Side-chain replacements in a minibinder designed against a flavin reductase

The target, a flavin reductase from Gammaproteobacteria, had the sequence: MSDKEQELSSALKQGMRYLASGVCIITAQMPDGERVAMTASSVTSVSDNPPSLLVCVNQQAKLDMALTHTDKFNVNILSRDQEDLSNNCARPSQGDSRFQSGNWVKDSNSDIYYLEDALAVFLCEKKKVVAHGTHNIYIGDIWKVHVSDGSSNILVYANGAYHYL

The starting design, an 88-residue minibinder, had the sequence: GLSPFNKEMKEYFEKRYKEAKELYEKLSKEGGKLSKEELLKIKNRLDEISQEFGEIDMNLFPEIDSSKLAEFQKMYPNAAKILAELLK

A model of the two together, with the target as the first chain:
């Protein structure tokens, strides 16, 4: 990597620290039925007609393998009470370790797990994939939403730390 | 300050990067002398490390050394090419 590329990469990383993001866990399933979870901040709404969002996933992640072969995924919007789950779904997994804590419920229509007590859950079907660099952008149409009463703080990440709004 | 979990993730990354670098150096220097079984073990381990790194949201862990990540991103495809040649 050239010195100019390293300088840009470092500046990008520093700049992105200021972009506060809600913390999510994305859940899906491998074709063989193995459940997958991954902590992510690269989620945003796309349109309300159709109801849709996008997620950015590294092409090397297990979640990317799941989404190249299947089309259902859930986006779990985390509360402050789920910070430990966020950490658990970000650290290296061993077997089914990411699902060993948390109030995971299997959706009977999609078979994709979601967090019953998340602030919100968007149940999605992949509609488009756009590859760029190391990542794939998955645009998903939202076909069901679970929304909590909103009593718990939102889990936010900014400037190298979790925050609670 | 660096949270305990962010410190944990930084240390985990550094350990995996060191392991990946050692495997790549062994492959580059001695790959032609390794058995098919040994080559497959290296391939599987590098693939695991690559997957683990892909699951780290770099926006959440800004203390991870981006220069080492970039070196891994160069090293891994090169290792895959060497492994494909030797395992054919």
């Amino acid at each position: 990597m050239s010195d100019k590329e390293q300088e840009l990469s470092s500046a990008l990383k520093q700049g992105m620290r200021y972009l506060a993001s809600g913390v999510c866990i994305i859940t899906a399933q491998m074709p063989d039925g193995e459940r997958v979870a991954m902590t992510a901040s690269s989620v945003t709404s796309v349109s309300d007609n159709p109801p849709s969002l996008l997620v950015c996933v590294n092409q090397q992640a297990k979640l990317d393998m799941a989404l190249t072969h299947t089309d259902k995924f859930n986006v779990n919007i985390l509360s402050r009470d789920q910070e430990d789950l966020s950490n658990n779904c970000a650290r290296p997994s061993q077997g089914d370790s990411r699902f060993q804590s948390g109030n995971w419920v299997k959706d009977s229509n999609s078979d994709i797990y979601y967090l019953e007590d998340a602030l919100a859950v968007f149940l999605c079907e992949k509609k488009k994939v756009v590859a760029h660099g190391t990542h794939n952008i998955y645009i998903g149409d939202i076909w069901k939403v679970h929304v909590s009463d909103g009593s718990s703080n939102i889990l936010v990440y900014a400037n190298g730390a979790y925050h609670y709004l | 300050g660096l949270s305990p979990f962010n410190k944990e993730m930084k240390e985990y990354f550094e350990k995996r990067y060191k392991e990946a670098k050692e495997l790549y150096e062994k492959l580059s220097k001695e790959g032609g002398k390794l058995s098919k079984e040994e080559l497959l073990k290296i391939k599987n381990r590098l693939d695991e490390i690559s997957q683990e790194f892909g699951e780290i949201d770099m926006n959440l862990f800004p203390e991870i050394d981006s220069s080492k990540l970039a070196e891994f991103q160069k090293m891994y495809p090169n290792a895959a090419k060497i492994l494909a040649e030797l395992l054919k």

The binder's first helix lay against target residues Asn87, Arg91 and Pro92, and its second helix against the stretch from Gln60 to Lys62. The following binder loop ran past the target's Ser41 and Tyr157 to Lys13 and Arg17, before leading into a third helix. All structures and outcomes described here were computed, and none was tested experimentally. Each round altered the best design so far, termed the template.

Round 1 introduced Y12W and gave a worse predicted binder. Tyr12, in the first helix, had rested on the target's Pro92, and tryptophan did likewise. However, the binder's second helix lost contacts with Met38, Lys62 and Pro92, suggesting that the larger ring disturbed the fit nearby. The replacement was discarded.

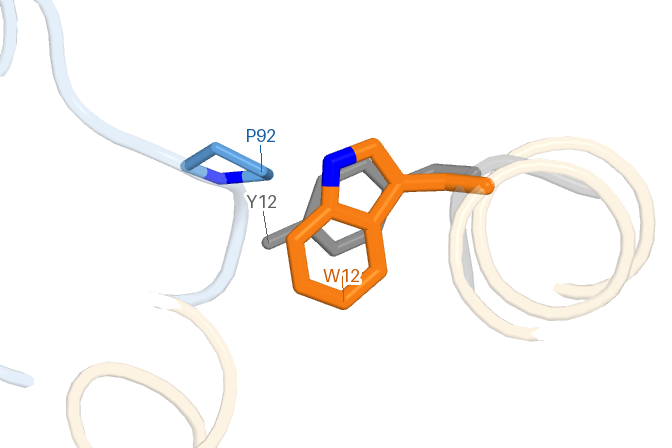
Y12W beside target Pro92, with the old side chain in gray, the new one in orange and target residues in blue. Each close-up shows one of several predicted models, with close polar atoms joined by dashes; the discussion ignores those that don't recur across predictions.

With F5H and D57H, in round 2, binding was expected to fall far below that of the template. Phe5, in the first helix, had lain against the target's Asn87 and Arg91, which the more polar histidine only grazed. In the loop, Asp57 had hydrogen-bonded to both the side chain and backbone of target Ser41. His57 lost the backbone bond, though it gained contacts with Thr39, Ala40 and Ala90. Either replacement could have caused the decline, and neither was kept.

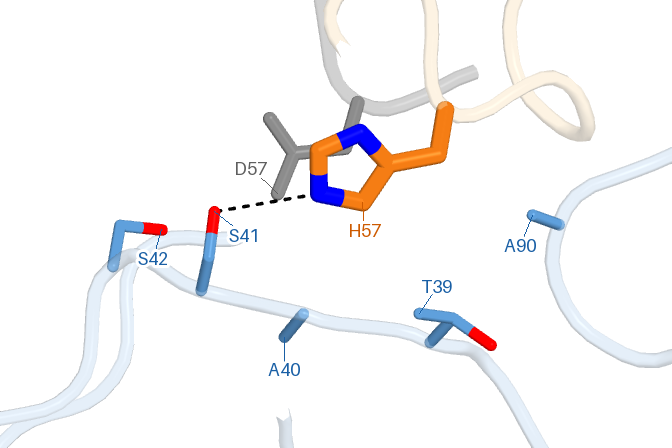
D57H with target Thr39, Ala40, Ser41, Ser42 and Ala90.

Benchmarked against the template, the S50N, E55D and L87K variant of round 3 ranked lower for predicted binding. In the second helix, Asn50 preserved the serine's hydrogen bond to target Gln60. Asp55 still bonded to the backbone of Lys62 but lost the glutamate's salt bridge to Arg98 and its packing on Met38 and Ala61. Binder position 87 made no lasting contact in either form. The shorter reach of aspartate was a plausible, though unisolated, cause, and the template was retained.

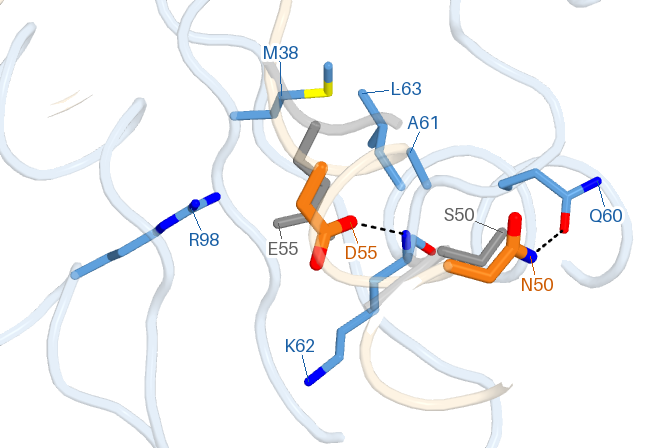
E55D and S50N with target Met38, Gln60, Ala61, Lys62, Leu63 and Arg98.

Round 4 checked E8R in silico, and it looked like a downgrade. Glu8, in the first helix, had formed a salt bridge with the target's Arg91, whereas arginine found no stable partner. The reversal probably exchanged an attraction for a repulsion, and Glu8 stayed.

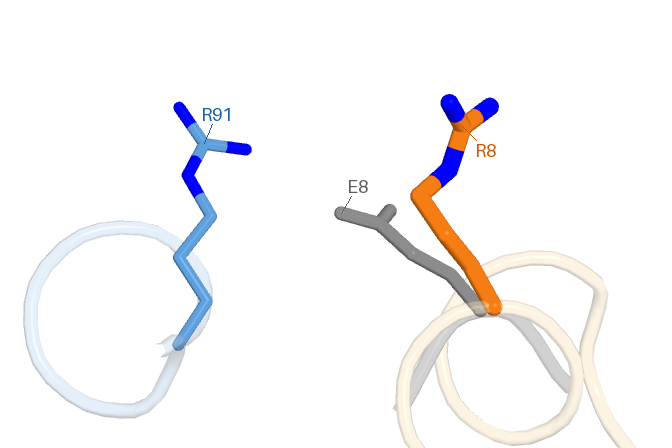
E8R beside target Arg91.

In round 5, the form carrying Y12Q, S50V and Q51F performed far worse than the template in the model. The original residues had contacted the target's Pro92, Gln60, and Ala61 with Lys62, respectively. The variant could not be placed reliably on the target, so no new contacts were available to explain the result, and it was dropped.

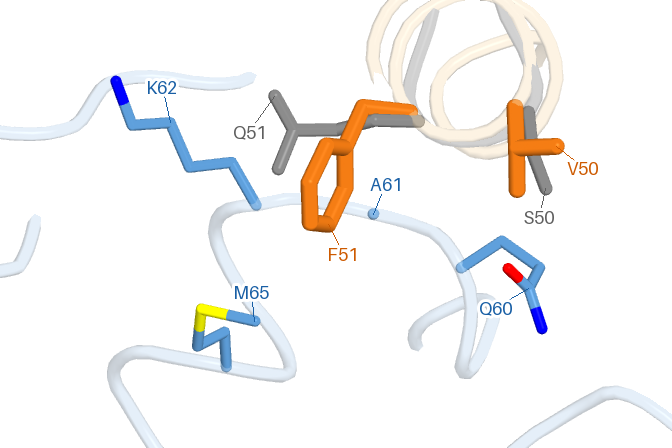
Q51F and S50V with target Gln60, Ala61, Lys62 and Met65.

With S50A alone, in round 6, affinity was predicted to increase. The serine's hydrogen bond to target Gln60 gave way to a faint contact, so that bond appeared dispensable. The contacts did not explain the gain, although alanine's preference for helices may have contributed. This variant became the template.

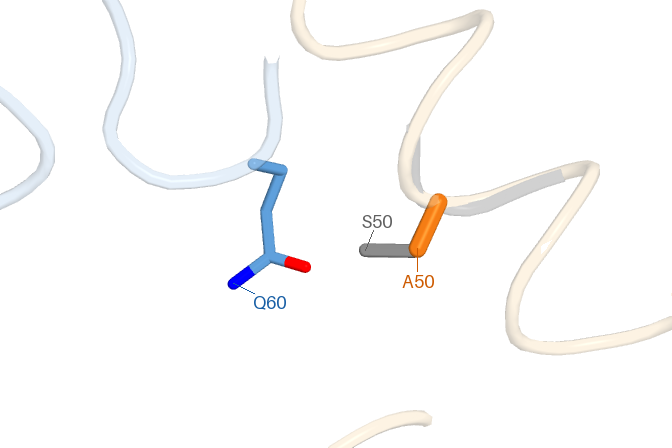
S50A beside target Gln60.

Round 7 combined N6R, E52I and E63P and yielded a worse predicted binder. In the first helix, Arg6 kept the asparagine's hydrogen bond to target Tyr157 but lost the one to the Gly160 backbone. Ile52, in the second helix, loosened the contact with Pro92, while proline at loop position 63 removed the salt bridge to Arg17. These losses could not be weighed separately, and all three replacements were set aside.

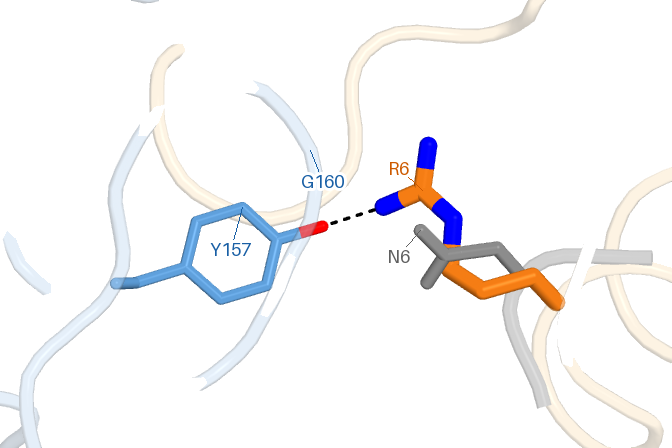
N6R with target Tyr157 and Gly160.

Once F5Y was made, in round 8, binding was expected to decrease sharply. Like phenylalanine, tyrosine lay against the target's Asn87 and Arg91, so the contacts offered no clear explanation. The added hydroxyl may have been costly to accommodate where a wholly nonpolar ring had sat. Phe5 was retained.

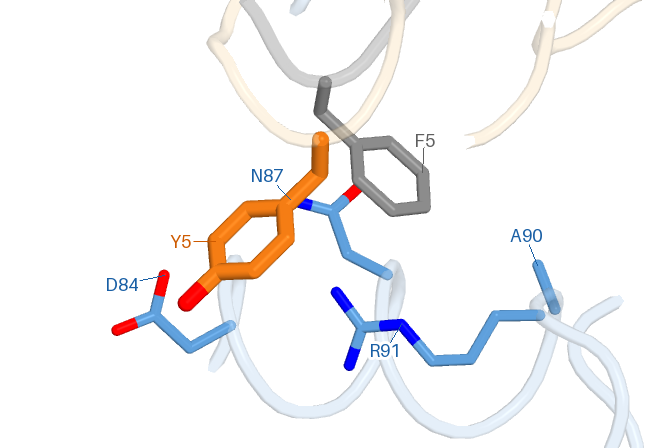
F5Y with target Asp84, Asn87, Ala90 and Arg91.

The M58Q, P62H and E71D variant of round 9 ranked above the template for predicted binding. In the loop, His62 kept the proline's contacts with target Arg17 and Gly160, added Tyr157, and hydrogen-bonded to the Gly160 backbone, while a backbone bond to Lys13 was lost. Gln58 in the loop and Asp71 in the third helix, at positions previously without lasting contacts, brushed the target's His135 and Met1, respectively. Elsewhere, binder Asp57 gained a bond to Ser42 and binder Phe13 reached Pro92. No single replacement could be credited, and all three were carried forward.

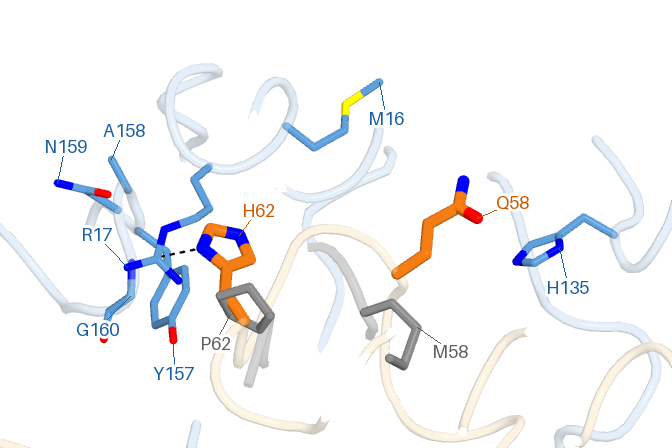
P62H and M58Q with target Met16, Arg17, His135 and Tyr157 to Gly160.

Round 10 examined F13I with H62I, and the computed result was essentially a draw. Ile13, in the first helix, no longer reached target Pro92. Ile62 gave up the histidine's contacts with Tyr157 and Gly160 and settled against Met16 and Arg17, while binder Ser66 gained a hydrogen bond to Lys13. Gains may have offset losses, and the template was unchanged.

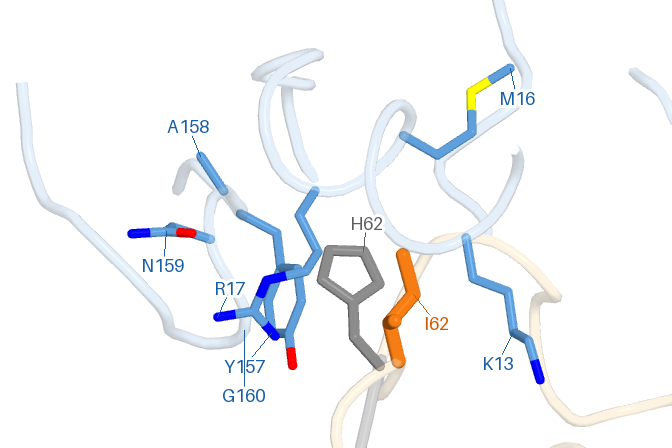
H62I with target Lys13, Met16, Arg17 and Tyr157 to Gly160.

In round 11, the E63D form performed about on a par with the template in the model. Aspartate preserved the glutamate's salt bridge to target Arg17, suggesting that this loop position could tolerate a shorter acid. Glu63 nevertheless remained.

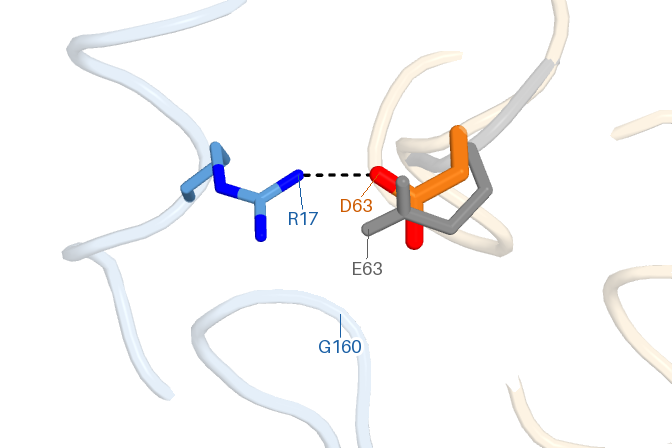
E63D with target Arg17 and Gly160.

With F5Y and K74M, in round 12, affinity was predicted to decrease. Tyr5 lost the phenylalanine's contact with target Arg91 and only skimmed Asn87. In the third helix, Met74 exchanged the lysine's salt bridge to target Glu5 for packing on Met1. The result agreed with round 8 but left the effect of K74M uncertain, and neither replacement was adopted.

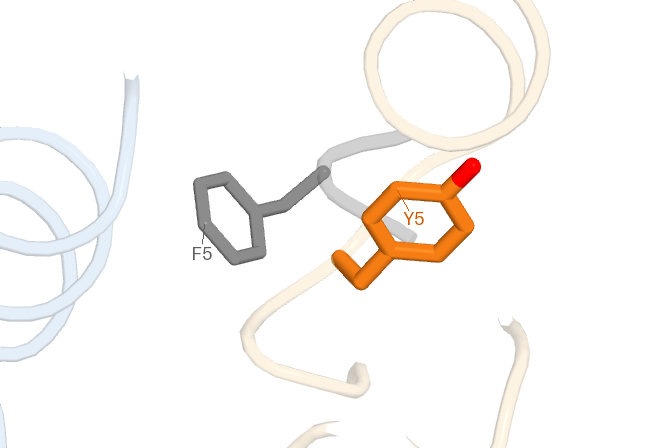
F5Y, with the old binder laid onto the new pose and no target residue near enough to be drawn.

Round 13 paired D57L with D71F and produced a far worse predicted binder. Asp57 had lain against target Ala40 and hydrogen-bonded to Ser41 and Ser42. Leucine, whose side chain cannot form such bonds, made only a marginal contact with Asn58, and the binder shifted on the target. Phe71 lost the aspartate's slight contact with Met1. Removal of the serine bonds seemed the likelier cause, and the pair was rejected.

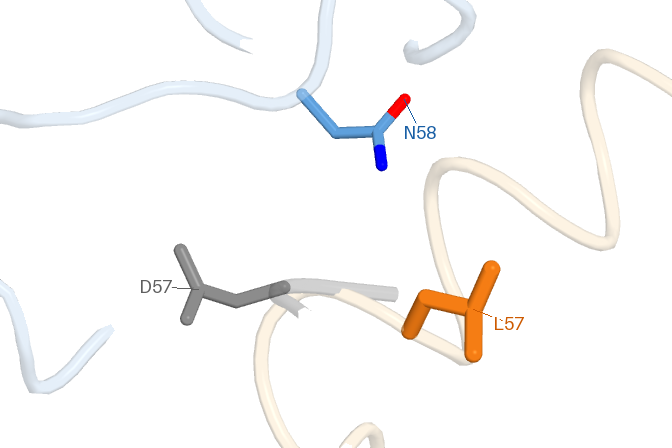
D57L near target Asn58, with the old binder laid onto the new pose.

Under D71E, in round 14, binding was expected to stay roughly level. Restoring the original glutamate removed only the faint contact with target Met1, which implied that the gain in round 9 had come mainly from the loop replacements. The template kept Asp71.

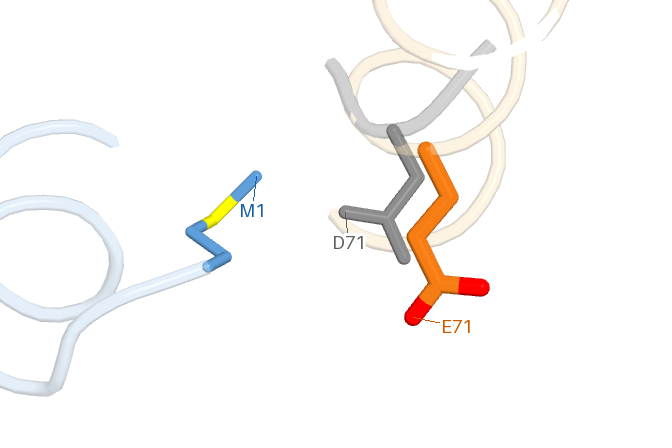
D71E near target Met1.

Compared with the template, the S67A and A70L variant of round 15 ranked higher for predicted binding. Both positions lay in the third helix. Ala67 lightly touched target Met1, where serine had made no lasting contact, and Leu70 packed against Met1 and Glu5, where alanine had only just reached Met1. Binder Met9 and Ile56 gained contacts with Pro92 and Ala90, respectively, although His62 lost those with Arg17, Tyr157 and Gly160. Added nonpolar contact may have explained the gain, but the replacements were not separated. Both were kept.

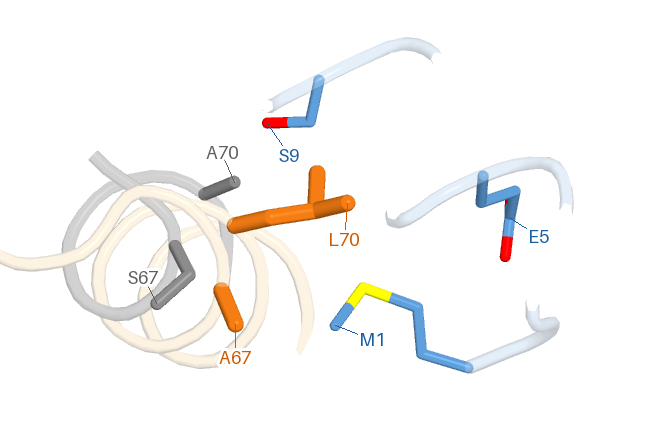
A70L and S67A with target Met1, Glu5 and Ser9.

The best design overall carried S50A, M58Q, P62H, S67A, A70L and E71D. Its interface was modelled with confidence, and it was predicted to bind far better than the starting design.

Its sequence was: GLSPFNKEMKEYFEKRYKEAKELYEKLSKEGGKLSKEELLKIKNRLDEIAQEFGEIDQNLFHEIDSAKLLDFQKMYPNAAKILAELLK

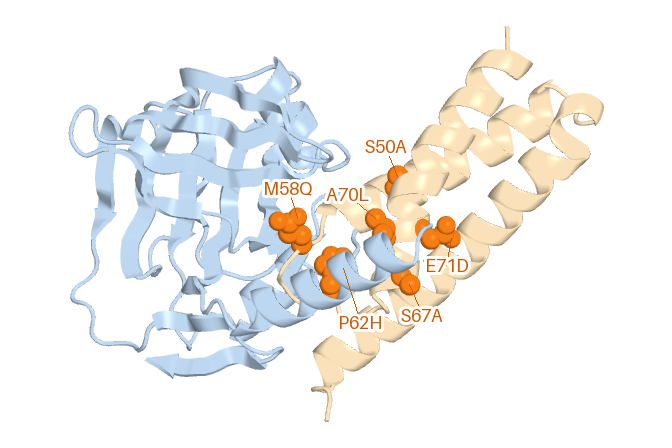
The final complex, with the target in pale blue, the binder in pale orange and side chains differing from the start as orange spheres.

Taken together, the predictions favored a binder with Phe5 against the target's Asn87 and Arg91, Tyr12 on Pro92, and acidic side chains facing its arginines: Glu8 for Arg91, Glu55 for Arg98, and either acid at position 63 for Arg17. In the loop, they favored Asp57 bonded to the target's Ser41 and Ser42, with Gln58 and His62 as a pair, although position 62 appeared tolerant. Binder Leu60 and Phe61, which lay against Thr39 and Tyr157, were never varied. Alanine was preferred at position 50, as was the combination of Ala67 and Leu70 near the target's amino terminus. The clearest changes to avoid were tyrosine at position 5, arginine at 8 and tryptophan at 12. Evidence from combined replacements also argued against shortening Glu55 or exchanging Asp57 for a bulkier residue.